# Mutating a nanobody against a Veillonella LysR family regulator

The target was a LysR family transcriptional regulator from Veillonella, possibly a single domain of it.

Target sequence: MELVHLVKVIQIHMLYNSQLDTFIAVAEAGSFSKEAKDLFISTQAVIKQINTLETELDMRLLDRSPKGITLTLEGQMIFKEAKYLVQYNAEVLQRACQLTS

Starting nanobody, numbered sequentially along the chain: QVQLVESGGGVVQPGRSLRLSCAASGSLFSSDPMGWYRQAPGKQRELVASIIGLLGDTNYADSVKGRFTISRDNSKNTMYLQMNSLKPEDTAVYYCYAVTRRWKATGTRIINKYWGQGTQVTVSS

Here is the predicted structure of the unmutated complex.
Amino acid sequence: MELVHLVKVIQIHMLYNSQLDTFIAVAEAGSFSKEAKDLFISTQAVIKQINTLETELDMRLLDRSPKGITLTLEGQMIFKEAKYLVQYNAEVLQRACQLTS
Amino acid sequence: QVQLVESGGGVVQPGRSLRLSCAASGSLFSSDPMGWYRQAPGKQRELVASIIGLLGDTNYADSVKGRFTISRDNSKNTMYLQMNSLKPEDTAVYYCYAVTRRWKATGTRIINKYWGQGTQVTVSS
């Protein structure tokens, strides 16, 4: 049970995670509300996406203060690697589409 | 390149139910945000409900919590809004929307927003 669950979590996060996309955007903007506006959803919905991601990773990615949003140490590492992952995923899909065209 | 088509609107008495459907076609992923806005005469469009992500994270406006349920059938590429215990103040044109998020290999994030044509819901005695 636990080993199967761990493998399942790793597989989900190795490909694509829409919550990770939301995290990248929030981190870049420093704002939950800007991402909410971009996605036509509520600020609470954006916050919920980030909270779910943090729970799945068992990590805190953001520090939230009256001065705004900043990245934790884990958040800085995840942000850097997540940017690479989304760019690489886009490259893979682009190459695959070129093979079938 | 996403097309959205609503259906299911109509005229109903207060306390009754309606189910709206939004059929999606084109390049829309199951994880892309979708939802419903509504616009009453003389008012701005307002968010009613949203559903995000592959596992379906739902969110609702306070005015509809407990009465409306958003859901998505990924096999049919169709989103639904079940509207129970309808009130006269729910009278509006209901629009489904979708948002696509795509990354280019260059690192550029592209956001596109799509709307359906709208379906009228009228709640009156």

All structures and binding outcomes described here were computed, not measured.

## Trial 1: S50T and R101F

S50T in CDR2 and R101F in CDR3 together reduced predicted binding sharply. The binder's Arg101 had formed a salt bridge with target Glu35, hydrogen-bonded to Thr22 and the Ser18 backbone, and packed against Asp21 and Leu39. Binder Ser50 had touched target Ile41. The variant could not be docked reliably. Phenylalanine lacks arginine's charge and hydrogen-bond donors, a plausible cause, although S50T may have contributed. The starting nanobody remained the working design.

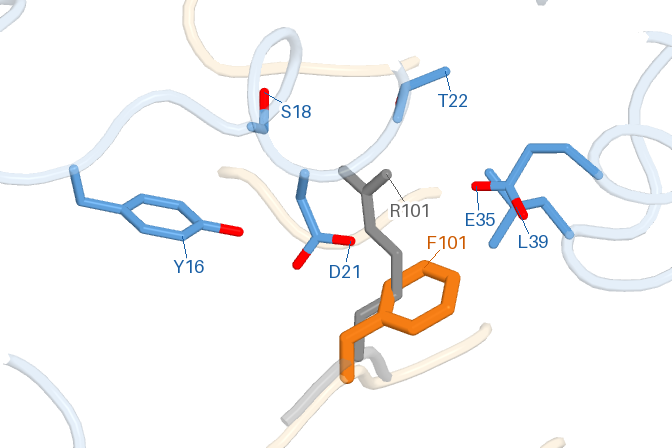
R101F, laid onto the earlier pose, is shown with the old side chain gray, the new one orange, and target residues including Asp21, Thr22 and Glu35 blue. Dashes in these pictures mark polar contacts in a single prediction; the text follows the consensus of the predictions, so the two can differ.

## Trial 2: Y97N

Y97N in CDR3 left predicted binding essentially unchanged. The binder's Tyr97 had packed against target Phe40 and hydrogen-bonded to its backbone. Asparagine still touched Phe40, and the binder's framework Tyr37 now supplied a backbone hydrogen bond, perhaps compensating for the one lost. The mutation was not kept.

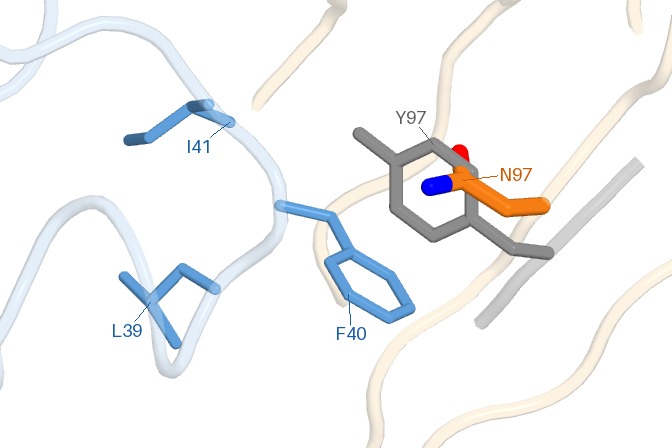
Y97N is shown with target Leu39, Phe40 and Ile41.

## Trial 3: K113P

With K113P in CDR3, the modelled interaction became stronger. The binder's Lys113 had touched target Asp38 and Phe40 and hydrogen-bonded to the Lys37 backbone. Proline retained only the Phe40 contact, while binder Tyr37 gained a hydrogen bond to that residue's backbone. Proline restricts backbone motion, so it may have steadied the loop beside the aromatic ring. K113P entered the working design.

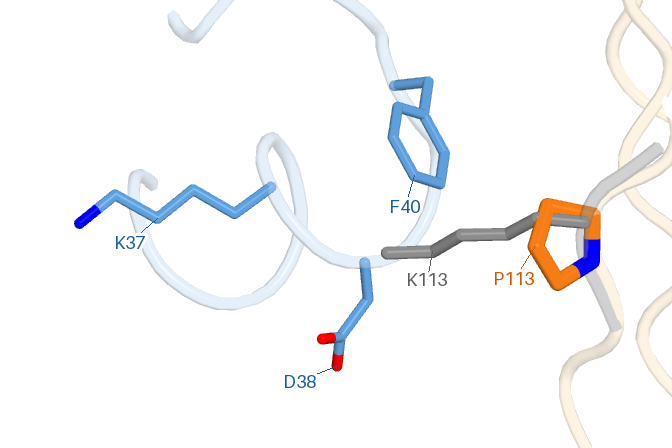
K113P is shown with target Lys37, Asp38 and Phe40.

## Trial 4: A105S and I111V

The CDR3 pair A105S and I111V was predicted to boost binding. Like the alanine before it, binder Ser105 packed against target Glu91 and used its backbone to hydrogen-bond to Gln87. Binder Val111, a carbon smaller than isoleucine, still rested against target Asp38. These unaltered contacts did not explain the gain, and neither mutation could be credited alone. Both were carried forward.

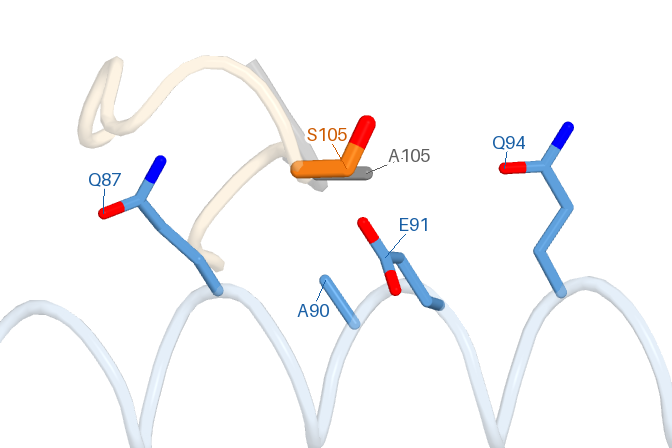
A105S is shown with target Gln87, Ala90, Glu91 and Gln94.

## Trial 5: L54F and S105P

Combining L54F in CDR2 with S105P in CDR3 made little difference to predicted binding. The binder's Leu54 had packed against target Ile12, whereas phenylalanine found no lasting partner. Binder Pro105 preserved the contacts with target Gln87 and Glu91 and also reached Ala90. Either both mutations were mild or their effects cancelled. Neither was retained.

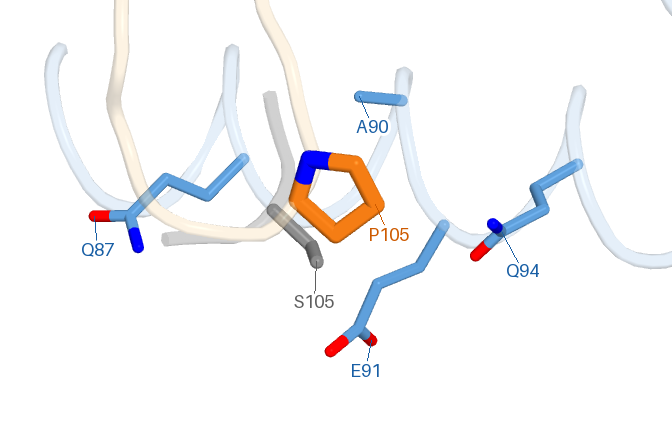
S105P is shown with target Gln87, Ala90, Glu91 and Gln94.

## Trial 6: R109L

R109L in CDR3 made the modelled interaction much weaker. The binder's Arg109 had formed salt bridges with target Asp21 and Glu35 and packed against Ala25. Leucine, shorter and uncharged, merely grazed Ala25. Binder Arg101 also lost its salt bridge to Asp21, and binder Pro33 and Val111 lost their packing on target Leu39 and Asp38, respectively. This single mutation suggested that charge pairing at the acidic patch supported the surrounding interface. The working design kept Arg109.

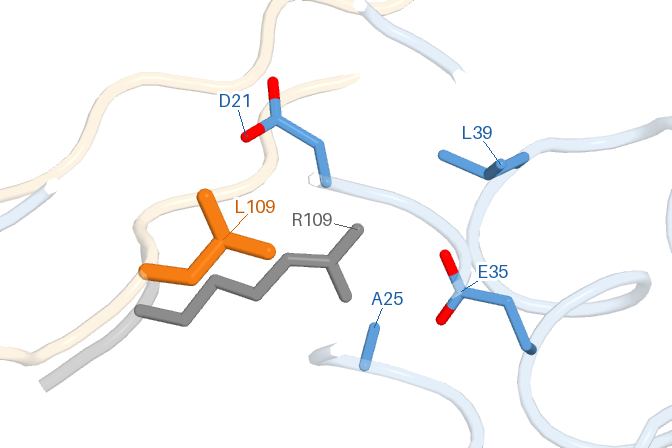
R109L is shown with target Asp21, Ala25, Glu35 and Leu39.

## Trial 7: R101N and V111R

Predicted binding fell steeply when R101N and V111R were introduced into CDR3. Binder Arg101 had paired with target Asp21 and Glu35, and Val111 had packed against target Asp38. No dependable pose emerged for the variant. Asparagine lacks the reach and charge for those salt bridges, and a new arginine elsewhere in the loop did not rescue the design, perhaps adding crowding of its own. Both mutations were discarded.

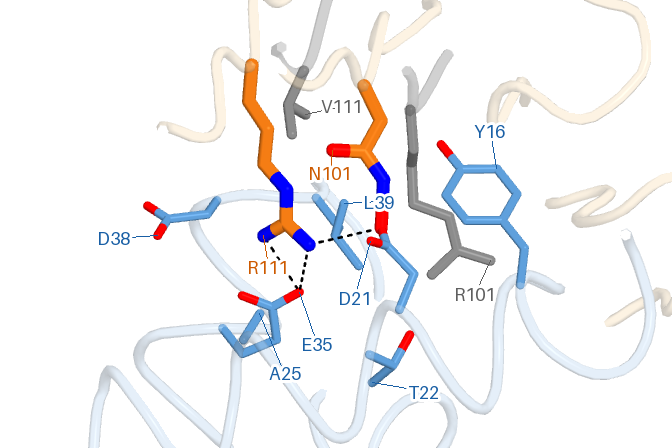
R101N and V111R are shown with target residues including Asp21, Glu35, Asp38 and Leu39.

## Trial 8: R101Q and S105D

A variant carrying R101Q and S105D in CDR3 was far inferior by the computed score. Binder Gln101 still packed against target Leu39 but lost the interactions with Asp21, Thr22 and Glu35, and binder Arg109 also let go of Asp21. Binder Asp105 kept the backbone bond to target Gln87 but no longer touched Glu91, possibly because like charges repel. A neutral polar group seemed a poor substitute for arginine, though the two effects could not be separated. The working design stood.

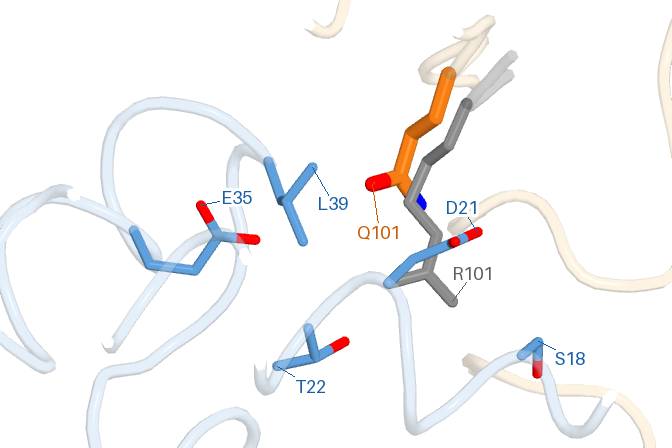
R101Q is shown with target Ser18, Asp21, Thr22, Glu35 and Leu39.

## Trial 9: P33N and S105D

P33N in CDR1, together with S105D, was predicted to diminish binding greatly. The binder's Pro33 had packed against target Leu39, which the more polar asparagine only brushed. Binder Asp105 held neither target Gln87 nor Glu91. New contacts elsewhere, including binder Phe29 against target His13, did not compensate. Repulsion from Glu91 was again plausible, but poorer packing on Leu39 could also have been responsible. Neither mutation was adopted.

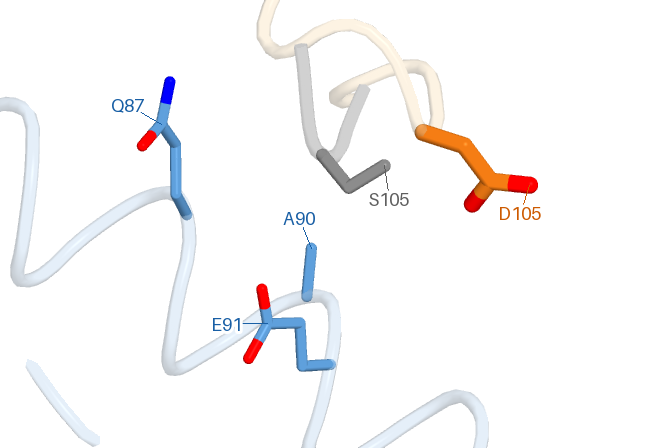
S105D is shown with target Gln87, Ala90 and Glu91.

## Trial 10: Y97T and S105H

The modelled interaction weakened drastically with Y97T and S105H in CDR3. The contacts of binder Tyr97 with target Phe40, and of Ser105 with target Gln87 and Glu91, could not be followed because the variant's placement was uncertain. Asparagine had been tolerated at position 97, so the bulkier histidine at 105 was a reasonable suspect, although β-branched threonine need not behave like asparagine. The pair was dropped.

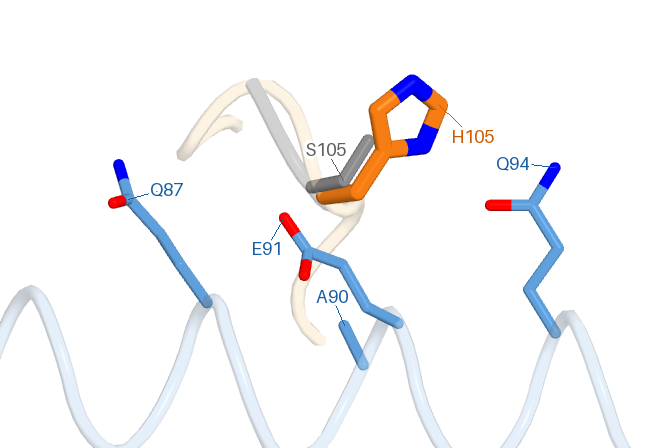
S105H is shown with target Gln87, Ala90, Glu91 and Gln94.

## Trial 11: I52L and N59Q

Predicted binding was reduced by I52L and N59Q, both in CDR2. Binder Leu52 still packed against target Ile41 and Gln49, and Gln59 against target Ala45. The losses lay elsewhere: binder Ser50 left target Ile41, and the backbones of binder Thr58 and Ser105 lost hydrogen bonds to target Lys48 and Gln87, respectively. The altered side-chain shapes may have shifted how the nanobody sat. The working design stayed as it was.

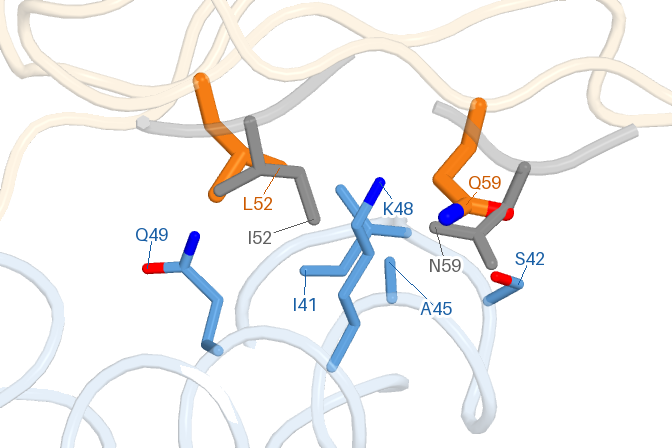
I52L and N59Q are shown with target Ile41, Ser42, Ala45, Lys48 and Gln49.

## Trial 12: T100F and R102Y

T100F and R102Y in CDR3 improved predicted binding. Neither original residue had a persistent target contact. Binder Phe100 likewise had none, and Tyr102 only skimmed target Tyr16. In CDR1, however, Asp32 gained a hydrogen bond to target Ser18 and Pro33 gained packing on target Ile41, while binder Ser50 and Val111 lost packing contacts. The benefit therefore seemed indirect, perhaps through loop shape, and could not be assigned to either aromatic residue. Both joined the working design.

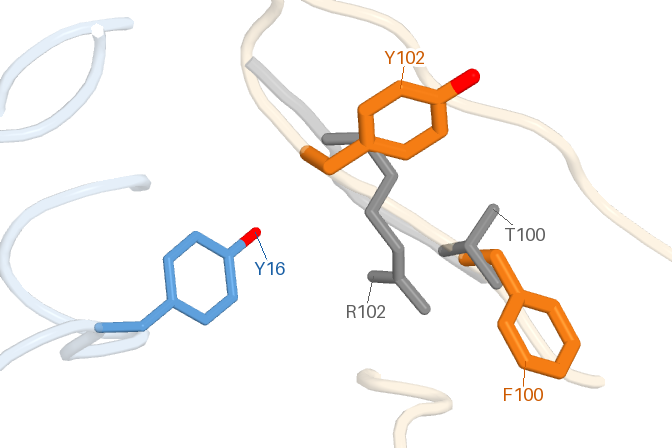
T100F and R102Y are shown with target Tyr16.

## Trial 13: F29S

After F29S in CDR1, predicted binding was about the same. The binder's Phe29 had packed against target His13, and the much smaller serine made no stable contact. That ring-to-ring contact apparently contributed little. The working design retained phenylalanine.

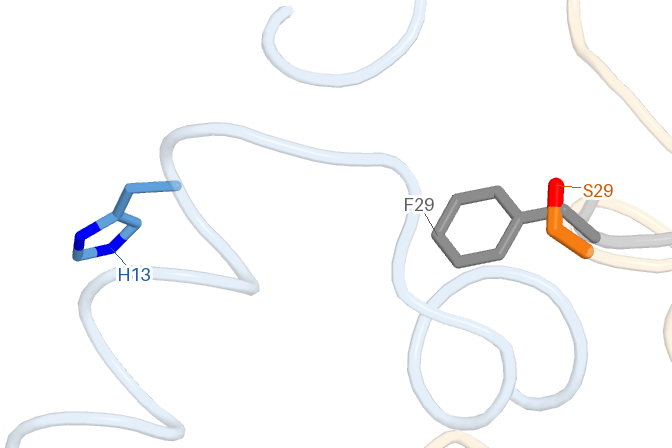
F29S is shown with target His13.

## Trial 14: F29S and D32M

Pairing F29S with D32M in CDR1 also left the modelled interaction about as strong as before. Binder Ser29 lost target His13 and lightly touched Gln11 and Ile12, while Met32 gave up the aspartate's hydrogen bond to target Ser18. Other contacts were exchanged: binder Trp103 gained target Glu28, for example, while binder Pro33 lost target Ile41. The Ser18 bond thus appeared dispensable, and was unlikely to explain the gain in trial 12 by itself. Neither mutation was kept.

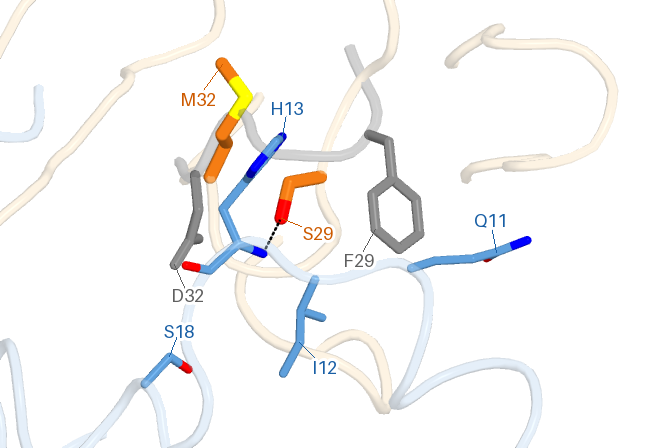
F29S and D32M are shown with target Gln11, Ile12, His13 and Ser18.

## Trial 15: T106D and T108R

The CDR3 mutations T106D and T108R had no appreciable effect on predicted binding. Binder residue 106 made only glancing contact with target Gln87 before and after, and residue 108 had no consistent partner in either form. Binder Trp103 gained packing on target Glu28. The new charges were probably tolerated because they lay outside the close-packed interface. They were not carried forward.

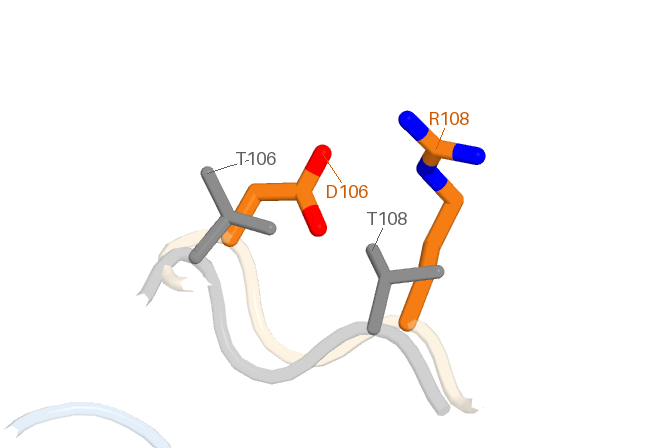
T106D and T108R are shown with the old binder laid onto the new pose and no target residue near enough to draw.

## Trial 16: V111Q

V111Q in CDR3 caused a large drop in predicted binding. The binder's Val111 had only lightly touched target Asp38 and Leu39, whereas glutamine packed against Leu39. Meanwhile, binder Asp32, Pro33 and Arg101 lost contacts with target Ser18, Ile41 and Asp21, respectively. A longer, polar side chain may have disturbed the fit, which would also agree with the result for the V111R pair. Valine stayed in the working design.

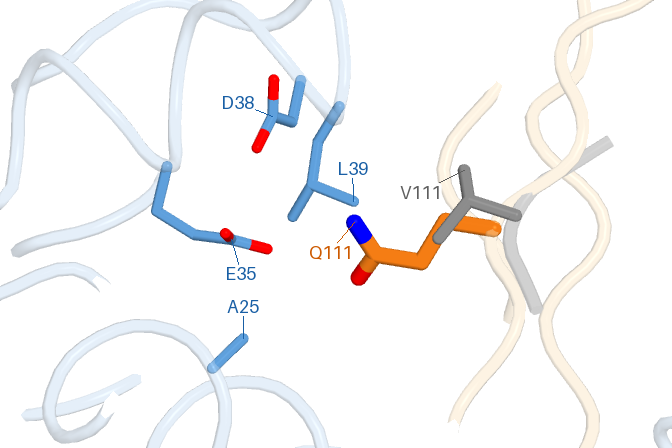
V111Q is shown with target Ala25, Glu35, Asp38 and Leu39.

## Trial 17: I52L

On its own, I52L in CDR2 left predicted binding effectively unchanged. Leucine preserved the packing on target Ile41 and Gln49 and added Ala45, while binder Asp57 lost its hydrogen bond to Gln49. This pointed to N59Q, or the combination, as the source of the decline in trial 11, although the working design had changed since then. Isoleucine was retained.

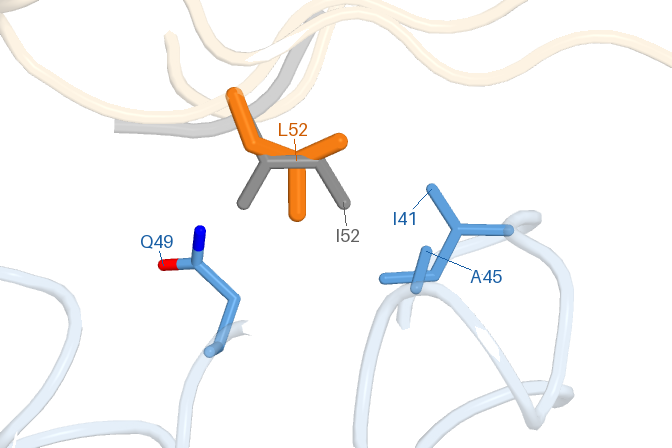
I52L is shown with target Ile41, Ala45 and Gln49, the old binder laid onto the new pose.

## Trial 18: W103Y

W103Y in CDR3 was neither superior nor inferior by the computed score. The binder's Trp103 had hydrogen-bonded to target Asp21 and packed against Ile24 and Val86. Tyrosine packed against Asp21 and Val86 but lost the hydrogen bond and the Ile24 contact, and binder Gly107 lost its backbone bond to target Lys83. A smaller aromatic ring apparently covered this partly hydrophobic surface adequately. The mutation was not adopted.

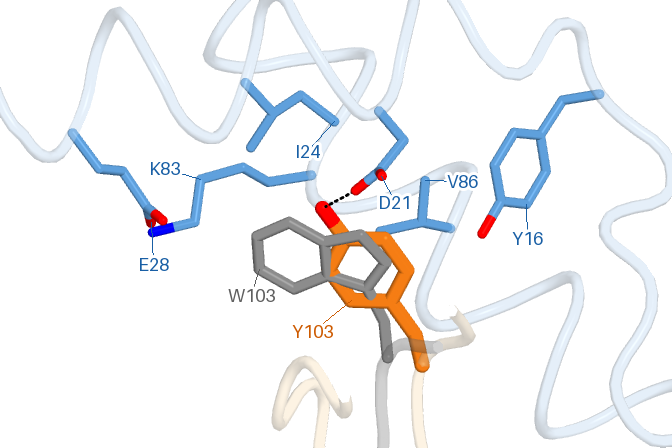
W103Y is shown with target residues including Asp21, Ile24, Lys83 and Val86.

## The final design

The best design was the one reached in trial 12, carrying T100F, R102Y, A105S, I111V and K113P, all in CDR3. Its predicted binding was far better than that of the starting nanobody, and its interface was modelled with confidence.

Final sequence: QVQLVESGGGVVQPGRSLRLSCAASGSLFSSDPMGWYRQAPGKQRELVASIIGLLGDTNYADSVKGRFTISRDNSKNTMYLQMNSLKPEDTAVYYCYAVFRYWKSTGTRIVNPYWGQGTQVTVSS

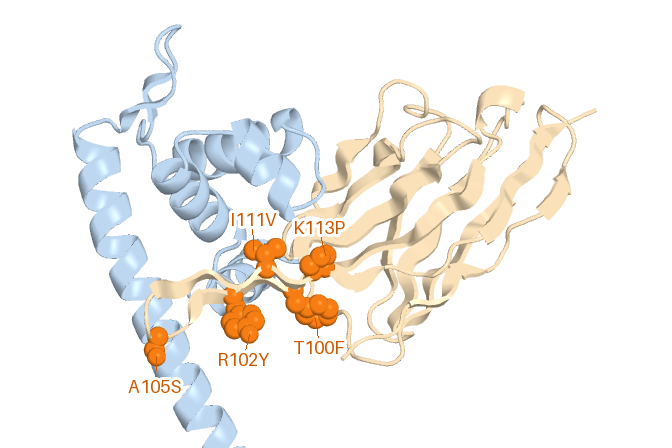
The final complex is shown with the target pale blue, the binder pale orange and the side chains that differ from the start as orange spheres.

## What the predictions favored for this target

The predictions favored long, positively charged side chains facing the target's acidic Asp21 and Glu35. Binder Arg109 gave the clearest evidence. Every variant lacking Arg101 also fared much worse, although each carried a second mutation.

The target's Leu39, Phe40 and Ile41 formed the main hydrophobic patch. Binder Tyr37, Tyr97, Pro113 and Trp115 surrounded Phe40, while Pro33, Leu47 and Ile52 covered its neighbors. Proline was preferred to lysine at binder position 113. Position 52 accepted either isoleucine or leucine, and position 103 accepted tryptophan or tyrosine against target Val86. Binder Asp57 paired with target Lys48 but was never varied.

Compact residues suited the binder elsewhere: valine or isoleucine at 111, and serine, alanine or proline at 105, beside target Glu91. The aromatic pair at 100 and 102 was favored despite little direct contact, whereas 29, 32, 106 and 108 tolerated the substitutions tried.

The predictions argued most directly against removing Arg109 or placing glutamine at 111. On evidence from paired mutations, they also discouraged replacing Arg101, and introducing aspartate or histidine at 105, arginine at 111, asparagine at 33 or glutamine at 59.